Scientist: The target is a gamma-glutamylcyclotransferase family protein from Confluentibacter.

Target sequence: MGFLFVYGTLMHTANNGVSRFLRAHSEFVGDAYIYGRLYDLGDYPGAVPSGDASERVYGHVFKVMDADAVFKVLDDYEGIGDGDPHVYAYVRRSVTAYLGDGTEVSTWFYAYHFPTDALRLIPSGRYLNT

Starting minibinder: MRFELRARSFDEAIEQVLDRVAEHPEPSKEPLEFLVLVTEDGRATRVWVPVQRRGPRVLRVHGVYRPGDPDAQSRLVAAARARGYEILFPAI

Co-folded model of the target and the binder:
Amino acid sequence: MGFLFVYGTLMHTANNGVSRFLRAHSEFVGDAYIYGRLYDLGDYPGAVPSGDASERVYGHVFKVMDADAVFKVLDDYEGIGDGDPHVYAYVRRSVTAYLGDGTEVSTWFYAYHFPTDALRLIPSGRYLNT
Amino acid sequence: MRFELRARSFDEAIEQVLDRVAEHPEPSKEPLEFLVLVTEDGRATRVWVPVQRRGPRVLRVHGVYRPGDPDAQSRLVAAARARGYEILFPAI
């Protein structure tokens, strides 16, 4: 399982050290969406998967080389430890991504899992500070 | 590690959280978890803040849950930066 869906700070137009790391160890597959809701956290978004087909989060799919090693780096960057996951804002989960040609890809993504009732929804499902 | 604090305003809660973060200078994979009872204008609310030290001057703010306040996290981040911290963003 070597695919990653990104929807925020790792989008190919984002310019940061982790984005450069991802691109050095992966191939861009294409634009995609997942079924989900996108929330505004101020400086970056958080996506929550949804079973509602009318709710979409748009992003990119990358094919990750040496997936176990790369995901260890990304998980460590997120600060995810061995402890109770309730204190980490993002957890890595699997989700189906839908490419522009209709192809379905099983991907990993970093899902926001704190309560969303106090957050602003981004109705478009697009993080567009490109 | 979990801390239970009391404050008279959200601004005071922010300052108490950051004071306690300063008392724990060692980087850790385990966030410091703050539960703050804020009693302001006769109303009590519970604010939840997991903050992780990633380096001597580097924090990851995993979140700030304050009912009805979508800007709570941005306010904590601003206060942390005012104290000289770098705030790491998630890779998403």
């Amino acid at each position: 399982m070597g695919f990653l869906f990104v929807y925020g700070t790792l989008m190919h137009t984002a310019n940061n050290g982790v984005s450069r790391f991802l691109r050095a160890h992966s191939e861009f597959v294409g634009d995609a969406y997942i079924y989900g809701r996108l929330y505004d956290l101020g400086d970056y978004p958080g996506a929550v998967p949804s079973g509602d087909a009318s709710e979409r989060v748009y992003g990119h799919v990358f094919k990750v080389m040496d997936a176990d090693a790369v995901f260890k780096v990304l998980d460590d960057y997120e600060g995810i430890g061995d402890g109770d996951p309730h204190v980490y804002a993002y957890v890595r989960r699997s989700v189906t991504a839908y490419l522009g040609d209709g192809t379905e890809v099983s991907t990993w993504f970093y899902a926001y899992h704190f309560p969303t009732d106090a957050l602003r929804l981004i109705p478009s499902g697009r993080y567009l500070n490109t | 590690m979990r801390f239970e604090l009391r404050a008279r305003s959200f601004d005071e809660a922010i300052e108490q959280v950051l004071d306690r973060v300063a008392e724990h200078p060692e980087p850790s994979k385990e966030p410091l978890e703050f539960l703050v009872l804020v009693t302001e204008d006769g109303r009590a609310t519970r604010v939840w803040v997991p903050v992780q030290r990633r380096g001597p001057r580097v924090l990851r703010v995993h979140g700030v849950y304050r009912p009805g306040d979508p800007d709570a996290q941005s306010r904590l981040v601003a206060a942390a930066r005012a104290r000289g911290y770098e705030i790491l963003f998630p890779a998403i």

Every structure and outcome here is predicted, and none is measured.

The first trial changes binder arginine 54 to isoleucine and aspartate 69 to glutamate. Arg54, on a strand, hydrogen-bonds to the backbone of target Asp76 and Tyr77, while Asp69, in a loop, grazes target Ala118. Should binding be kept, gained or lost?

Colleague: Likely lost, by a wide margin, so the starting design remains our template. No reliable complex emerges. Isoleucine cannot make arginine's side-chain hydrogen bonds, but either replacement could be responsible.

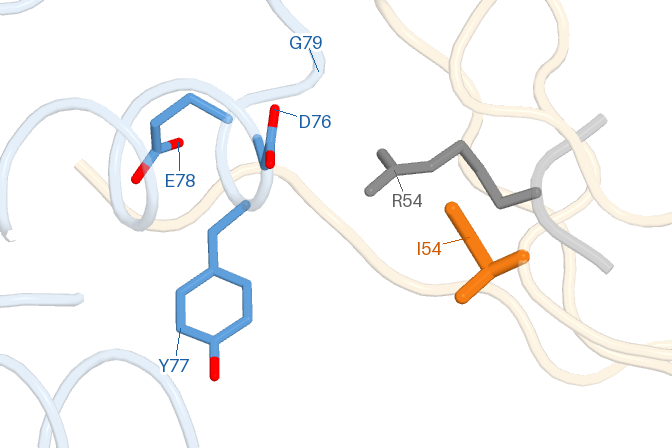
Arginine 54 to isoleucine near target Asp76 and Tyr77, with the old side chain gray, the new one orange and target residues blue. Each close-up shows one of several predicted models, with close polar atoms joined by dashes; the text counts only contacts that most of the models share.

Scientist: Next come tyrosine 65 to phenylalanine, aspartate 71 to asparagine and isoleucine 92 to arginine. Tyr65 lies against target Pro115 and hydrogen-bonds to Asp117. Asp71 forms a salt bridge with target Arg120, and the terminal Ile92 nestles among target Tyr7, Tyr44, Pro45 and Tyr90. What's the verdict?

Colleague: Unfavorable: far weaker predicted binding, with no dependable placement. Removing a hydroxyl, neutralizing a salt bridge and putting charge into an aromatic pocket could each contribute.

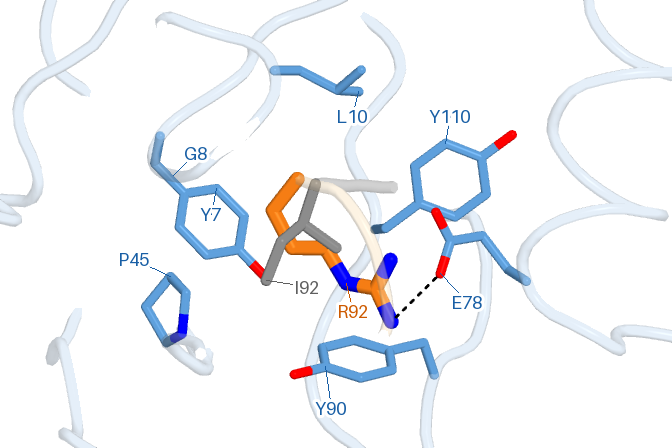
Isoleucine 92 to arginine near target Tyr7, Pro45 and Tyr90.

Scientist: Is it favorable to change lysine 29 to phenylalanine, aspartate 69 to alanine and proline 90 to leucine? Lys29, in a loop, pairs with target Asp76, and Asp69 only brushes Ala118. Pro90, in the binder's tail, rests on target Tyr44 and Tyr90.

Colleague: No, it is predicted to be very unfavorable, and the docking is uncertain. Proline's ring restricts the backbone, so replacing it may loosen the tail, though its share is unknown.

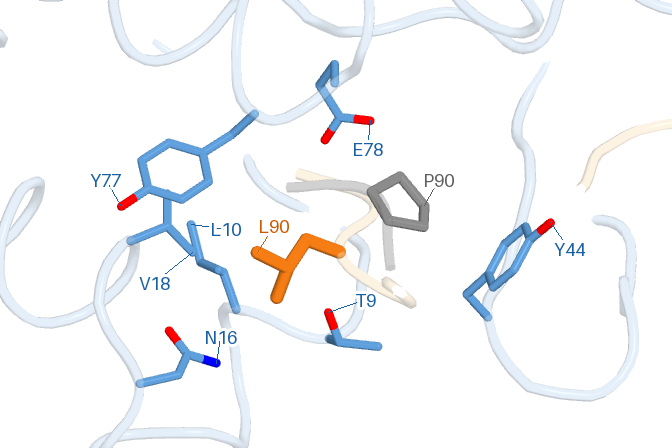
Proline 90 to leucine near target Thr9 and Tyr44.

Scientist: Is binding enhanced by glutamate 33 to aspartate, glutamine 73 to aspartate and serine 74 to glycine? Glu33 hydrogen-bonds to target His86. On a binder helix, Gln73 hydrogen-bonds to target Tyr44, and Ser74 skims Leu41 and Gly42.

Colleague: No, it is sharply diminished in the prediction, with no trustworthy arrangement. The shorter aspartates may not reach their partners, and glycine tends to destabilize helices.

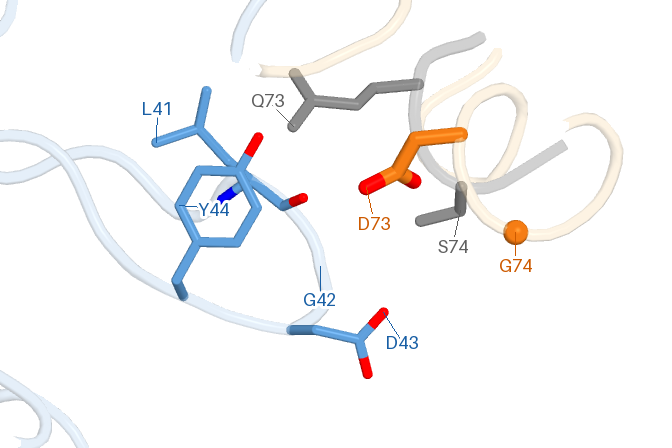
Glutamine 73 to aspartate and serine 74 to glycine beside target Leu41 through Tyr44.

Scientist: What do proline 50 to leucine, glutamine 52 to leucine and isoleucine 92 to tryptophan do to affinity? Pro50 touches target Val87 and Phe114, Gln52 grazes Gly79, and Ile92 occupies the tyrosine-lined pocket.

Colleague: They greatly reduce predicted affinity. Leu50 keeps both partners, Leu52 has none, and Trp92 reaches target Leu10, Leu74 and Tyr110, among others. Yet binder Glu33 loses its bond to target His86. Perhaps the bulky ring shifts the whole binder.

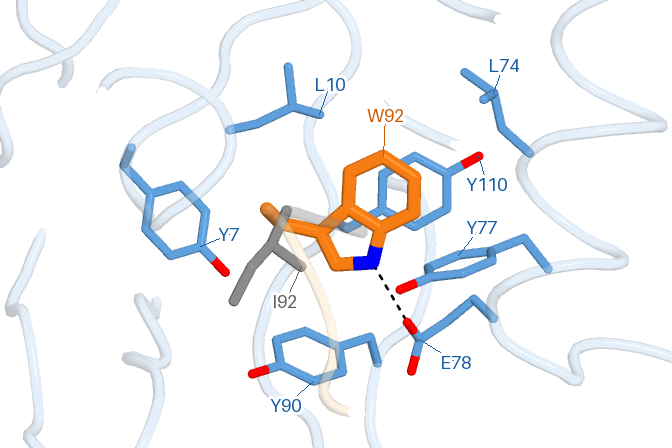
Isoleucine 92 to tryptophan among target Tyr7, Leu10, Leu74 and Tyr110.

Scientist: Up, down or flat for proline 90 to leucine with alanine 91 to valine? Pro90 sits on target Tyr44 and Tyr90, and Ala91 against Leu10, Val18 and Tyr77.

Colleague: Far down, as predicted, without a convincing complex. Losing proline while adding a beta-branched neighbor may change the tail's preferred shape.

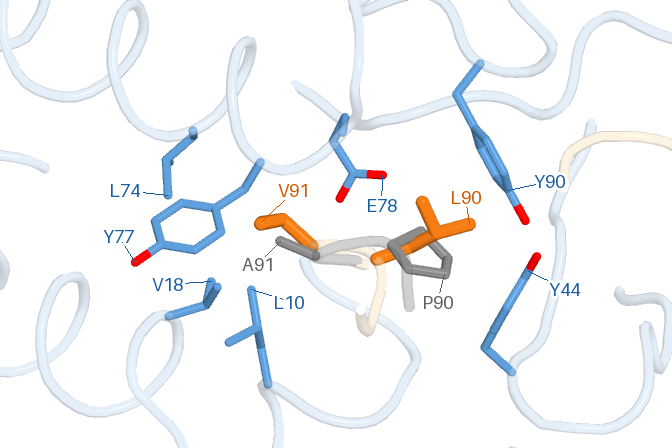
Alanine 91 to valine and proline 90 to leucine near target Leu10, Val18 and Tyr44.

Scientist: Do lysine 29 to aspartate and glutamine 52 to methionine keep, gain or lose binding? Lys29 has its salt bridge to target Asp76, and Gln52 hardly meets Gly79.

Colleague: They likely lose a great deal. Met52 finds target Tyr88, but Asp29 puts negative charge beside target Asp76. Repulsion is a plausible cause.

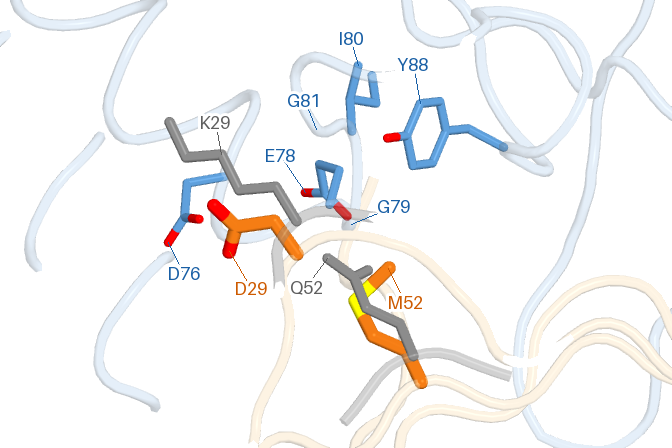
Lysine 29 to aspartate and glutamine 52 to methionine near target Asp76 and Tyr88.

Scientist: What's the verdict on phenylalanine 89 to serine with proline 90 to isoleucine? Phe89 covers target Asp43 and Tyr44, and Pro90 also leans on Tyr44.

Colleague: Unfavorable: much weaker modelled binding, and no credible pose. Both rings that meet target Tyr44 are gone, which probably costs packing and rigidity together.

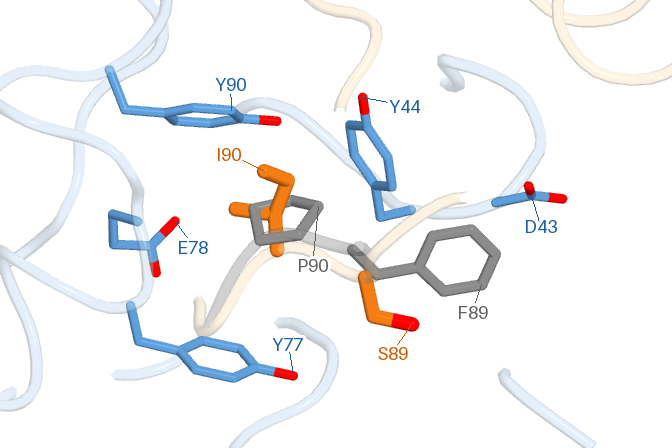
Proline 90 to isoleucine and phenylalanine 89 to serine near target Asp43 and Tyr44.

Scientist: Are aspartate 71 to tryptophan and alanine 91 to valine favorable? Asp71 pairs with target Arg120, while Ala91 faces Leu10, Val18 and Tyr77.

Colleague: No, the prediction is strongly unfavorable. Val91 retains alanine's contacts, but Trp71 finds no stable partner, and binder Pro70 also leaves target Arg120. That points toward the lost salt bridge, without clearing valine.

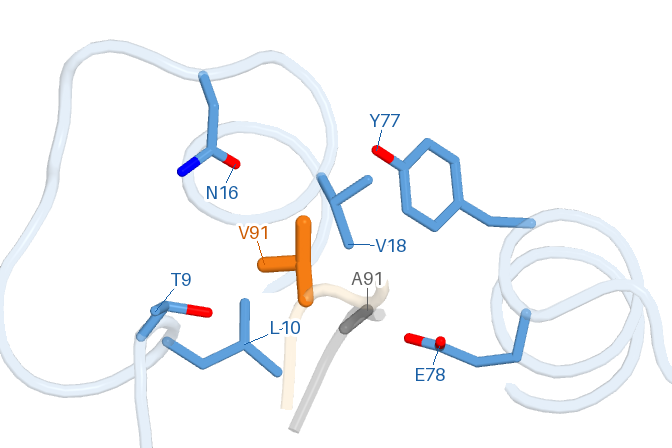
Alanine 91 to valine near target Leu10, Val18 and Tyr77.

Scientist: Is binding enhanced by proline 31 to glutamate, tyrosine 65 to leucine and aspartate 71 to valine? Pro31, in a loop, lies on target Val87 and Tyr88. Tyr65 and Asp71 hold target Asp117 and Arg120, respectively.

Colleague: No, it is expected to be greatly diminished. Glu31 only skims the surface, and Leu65 and Val71 disengage. That charged target loop seems to need polar partners, which these hydrophobic side chains cannot supply.

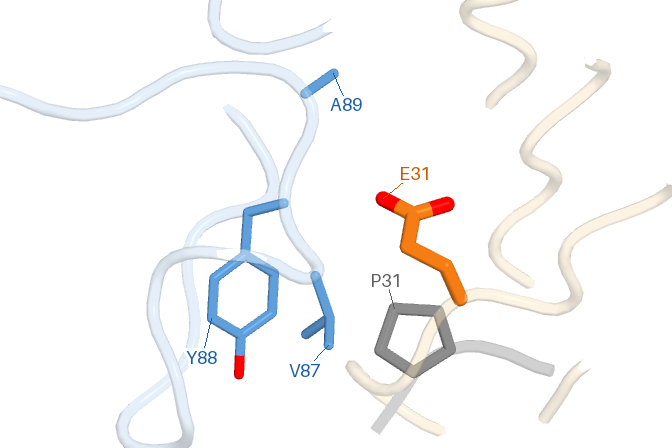
Proline 31 to glutamate beside target Val87, Tyr88 and Ala89.

Scientist: What do lysine 29 to tyrosine and glutamate 30 to serine do to affinity? Lys29 pairs with target Asp76, and Glu30 lightly touches Tyr88.

Colleague: They reduce it, by prediction. Tyr29 hydrogen-bonds to target Asp76, while Ser30 makes no lasting contact. Binder Glu33, Trp48 and Pro50 all come off target Val87, suggesting that the altered loop disturbs the neighboring sheet's fit.

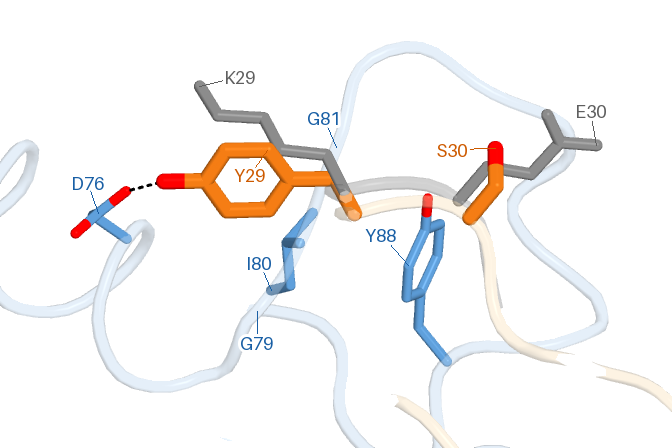
Lysine 29 to tyrosine and glutamate 30 to serine near target Asp76 and Tyr88.

Scientist: Up, down or flat for phenylalanine 89 to tyrosine with alanine 91 to leucine? Phe89 lies over target Asp43 and Tyr44, and Ala91 meets Leu10, Val18 and Tyr77.

Colleague: Flat, in the prediction, so the template stays. Tyr89 adds a hydrogen bond to target Asp43, and Leu91 adds backbone hydrogen bonds with Thr9 and Leu10. Binder Arg60 loses its salt bridge to target Glu78, however, so gains and losses may cancel.

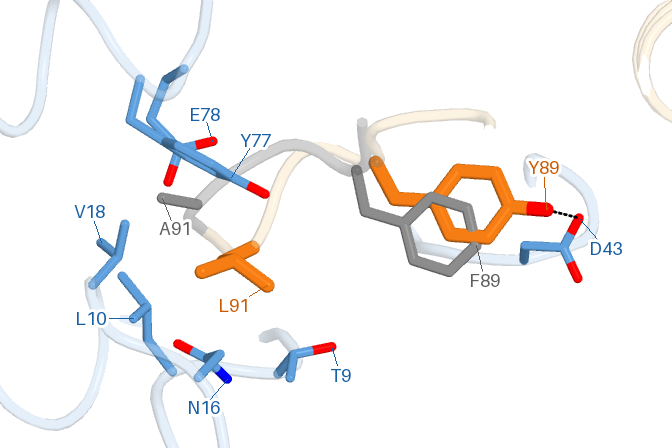
Alanine 91 to leucine and phenylalanine 89 to tyrosine near target Thr9, Leu10 and Asp43.

Scientist: Do tryptophan 48 to glutamate and tyrosine 65 to arginine keep, gain or lose binding? Both sit on strands, Trp48 against target His86, Val87 and Phe114, and Tyr65 against Pro115 and Asp117.

Colleague: They likely lose heavily. Glu48 holds nothing, and Arg65 touches target Pro115 without pairing with Asp117. These surfaces appear to prefer broad aromatic rings over flexible charged chains.

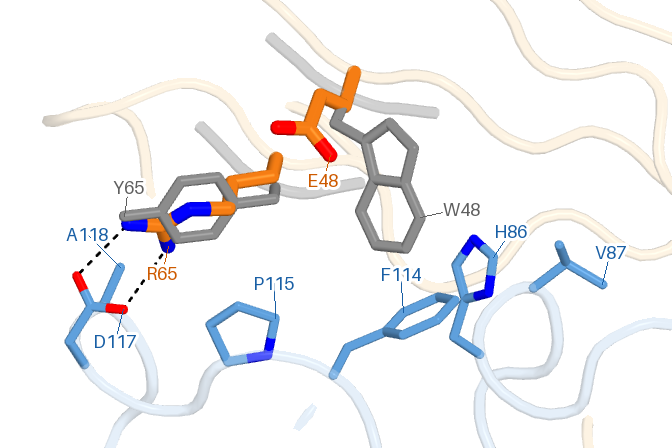
Tyrosine 65 to arginine and tryptophan 48 to glutamate near target Val87, Phe114 and Asp117.

Scientist: What's the verdict on tyrosine 65 to phenylalanine, phenylalanine 89 to tyrosine and alanine 91 to glutamine? Their target partners include Asp117, Tyr44 and Leu10, respectively.

Colleague: Unfavorable: far weaker computed binding, with no settled placement. Tyr89 is tolerated alongside Leu91, so suspicion falls on the missing hydroxyl at 65 or on polar glutamine facing hydrophobic residues.

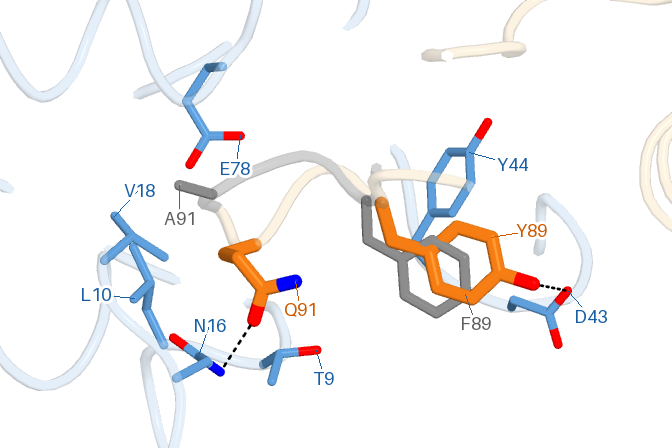
Alanine 91 to glutamine and phenylalanine 89 to tyrosine near target Leu10, Val18 and Asp43.

Scientist: Is arginine 66 to lysine with alanine 91 to leucine favorable? Arg66, in a loop, brushes target Ala118, and Ala91 faces Leu10, Val18 and Tyr77.

Colleague: Yes, it is predicted to be favorable, and this becomes the template. Lys66 remains peripheral. Leu91 packs against target Thr9 as well and makes backbone hydrogen bonds with Thr9 and Leu10. Leucine probably fills this hydrophobic patch better, although it is never tried alone, and pairing it with Tyr89 brings no gain.

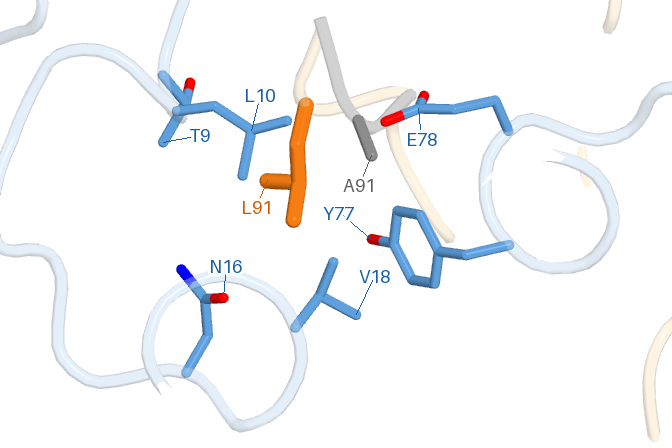
Alanine 91 to leucine among target Thr9, Leu10, Val18 and Tyr77.

Scientist: Is binding enhanced by lysine 29 to asparagine and isoleucine 92 to leucine? Lys29 still pairs with target Asp76, and Ile92 now touches Tyr7, Pro45, Glu78, Tyr90 and Tyr110.

Colleague: No, it is essentially unaltered in the model, and neither is kept. Asn29 gives up the salt bridge but retains a backbone hydrogen bond to target Tyr88. Leu92 still meets all three tyrosines. So that bridge looks dispensable, and the pocket seems to accept a similarly sized aliphatic residue.

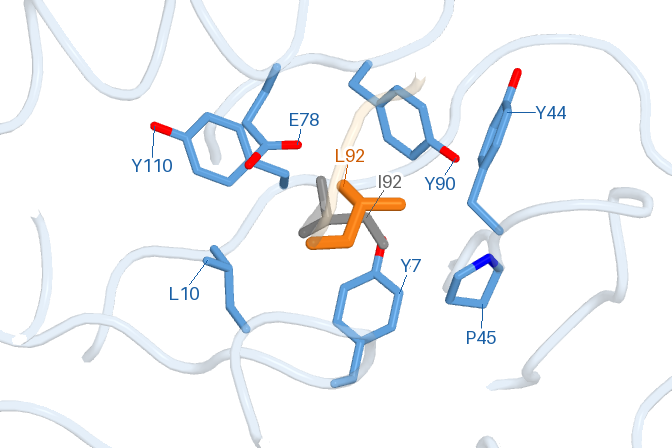
Isoleucine 92 to leucine among target Tyr7, Tyr90 and Tyr110.

Scientist: What do proline 50 to isoleucine, arginine 54 to glutamine and leucine 88 to methionine do to affinity? In this template, Pro50 touches target Phe114, Arg54 forms a salt bridge with Asp76, and Leu88 grazes Tyr77.

Colleague: They raise predicted affinity, and all three enter the template. Ile50 spans target Val87 and Phe114, Gln54 lets go, and Met88 stays marginal. Isoleucine suits both a strand and a hydrophobic surface, which may explain the gain, though it isn't isolated. Arg54's bonds are apparently expendable here, so their loss alone may not explain the first trial.

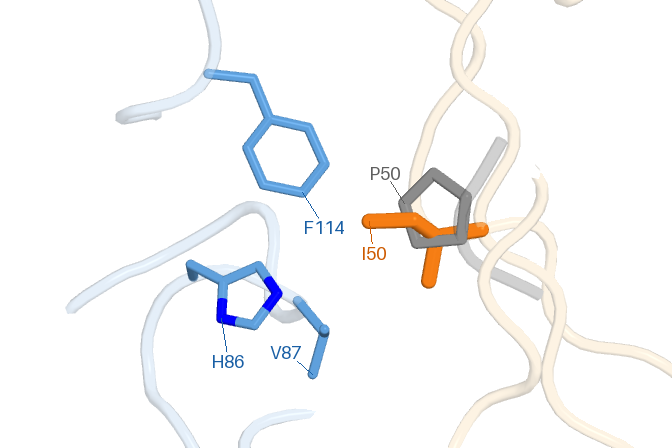
Proline 50 to isoleucine beside target His86, Val87 and Phe114.

Scientist: Up, down or flat for glutamate 33 to serine with phenylalanine 89 to methionine? Glu33 hydrogen-bonds to target His86, and Phe89 covers Asp43 and Tyr44.

Colleague: Steeply down, the prediction says. Ser33 no longer reaches the target. Met89 keeps both partners, but binder Leu91 loses a backbone bond with target Thr9. The missing histidine bond and a tail less well seated without the aromatic ring could both matter.

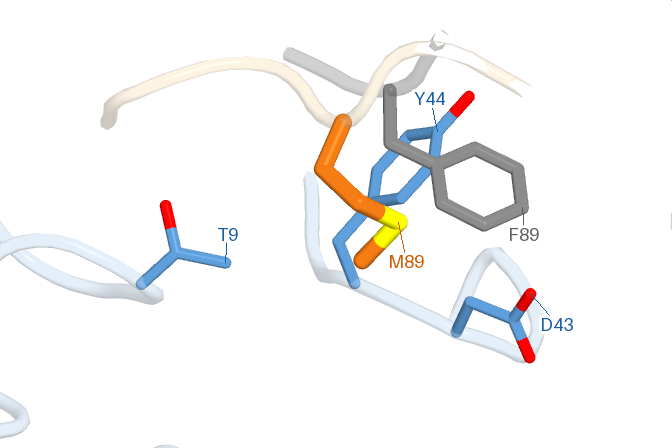
Phenylalanine 89 to methionine near target Thr9, Asp43 and Tyr44.

Scientist: Do glutamate 33 to aspartate and histidine 62 to arginine keep, gain or lose binding? Glu33 bonds to target His86, while His62, on a strand, lies against Gly79 and Tyr88.

Colleague: They likely lose binding. Arg62 keeps target Tyr88 and bonds to the backbone of Val87, but leaves Gly79. Asp33 only grazes target His86, probably because it is one carbon too short.

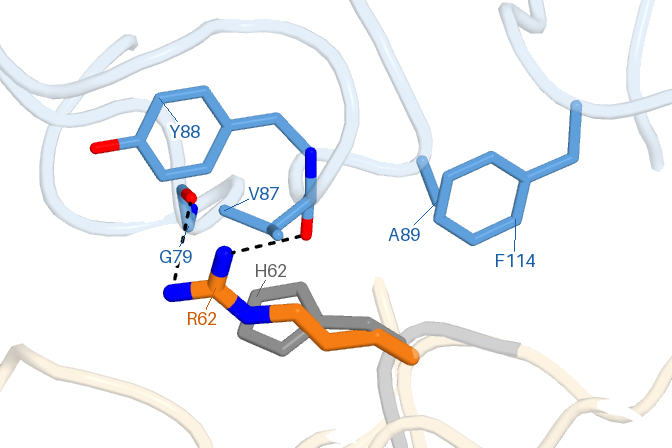
Histidine 62 to arginine near target Gly79, Val87 and Tyr88.

Scientist: Which design comes out best overall?

Colleague: The template carrying Ile50, Gln54, Lys66, Met88 and Leu91. It is predicted to bind far better than the start, with a confidently modelled interface.

Its sequence is: MRFELRARSFDEAIEQVLDRVAEHPEPSKEPLEFLVLVTEDGRATRVWVIVQRQGPRVLRVHGVYKPGDPDAQSRLVAAARARGYEIMFPLI

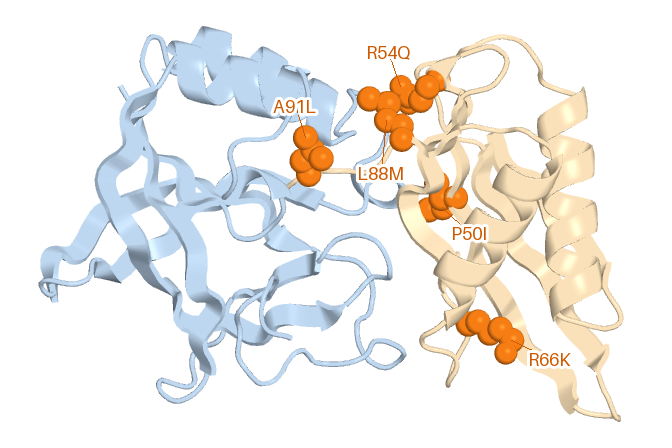
The final complex, with the target pale blue, the binder pale orange and side chains that differ from the start as orange spheres.

Scientist: What does this target want from a binder?

Colleague: Every trial combines replacements, so individual preferences are inferences. The predictions favor a hydrophobic tail that also makes backbone hydrogen bonds. That means an aromatic ring at binder position 89 and proline at 90 against target Tyr44, leucine at 91 against Leu10 and Val18, and isoleucine or leucine at 92 among Tyr7, Tyr90 and Tyr110.

They also favor binder Pro31, Trp48, Ile50 and His62 covering the target surface around Val87, Tyr88 and Phe114. Polar partners need the right reach and chemistry: binder Glu33 for target His86, Tyr65 for Asp117, Asp71 for Arg120 and Gln73 for Tyr44.

They disfavor shortening or removing those polar groups, replacing Pro90, putting arginine or tryptophan at 92, and placing negative charge beside target Asp76. Salt bridges to that aspartate appear optional.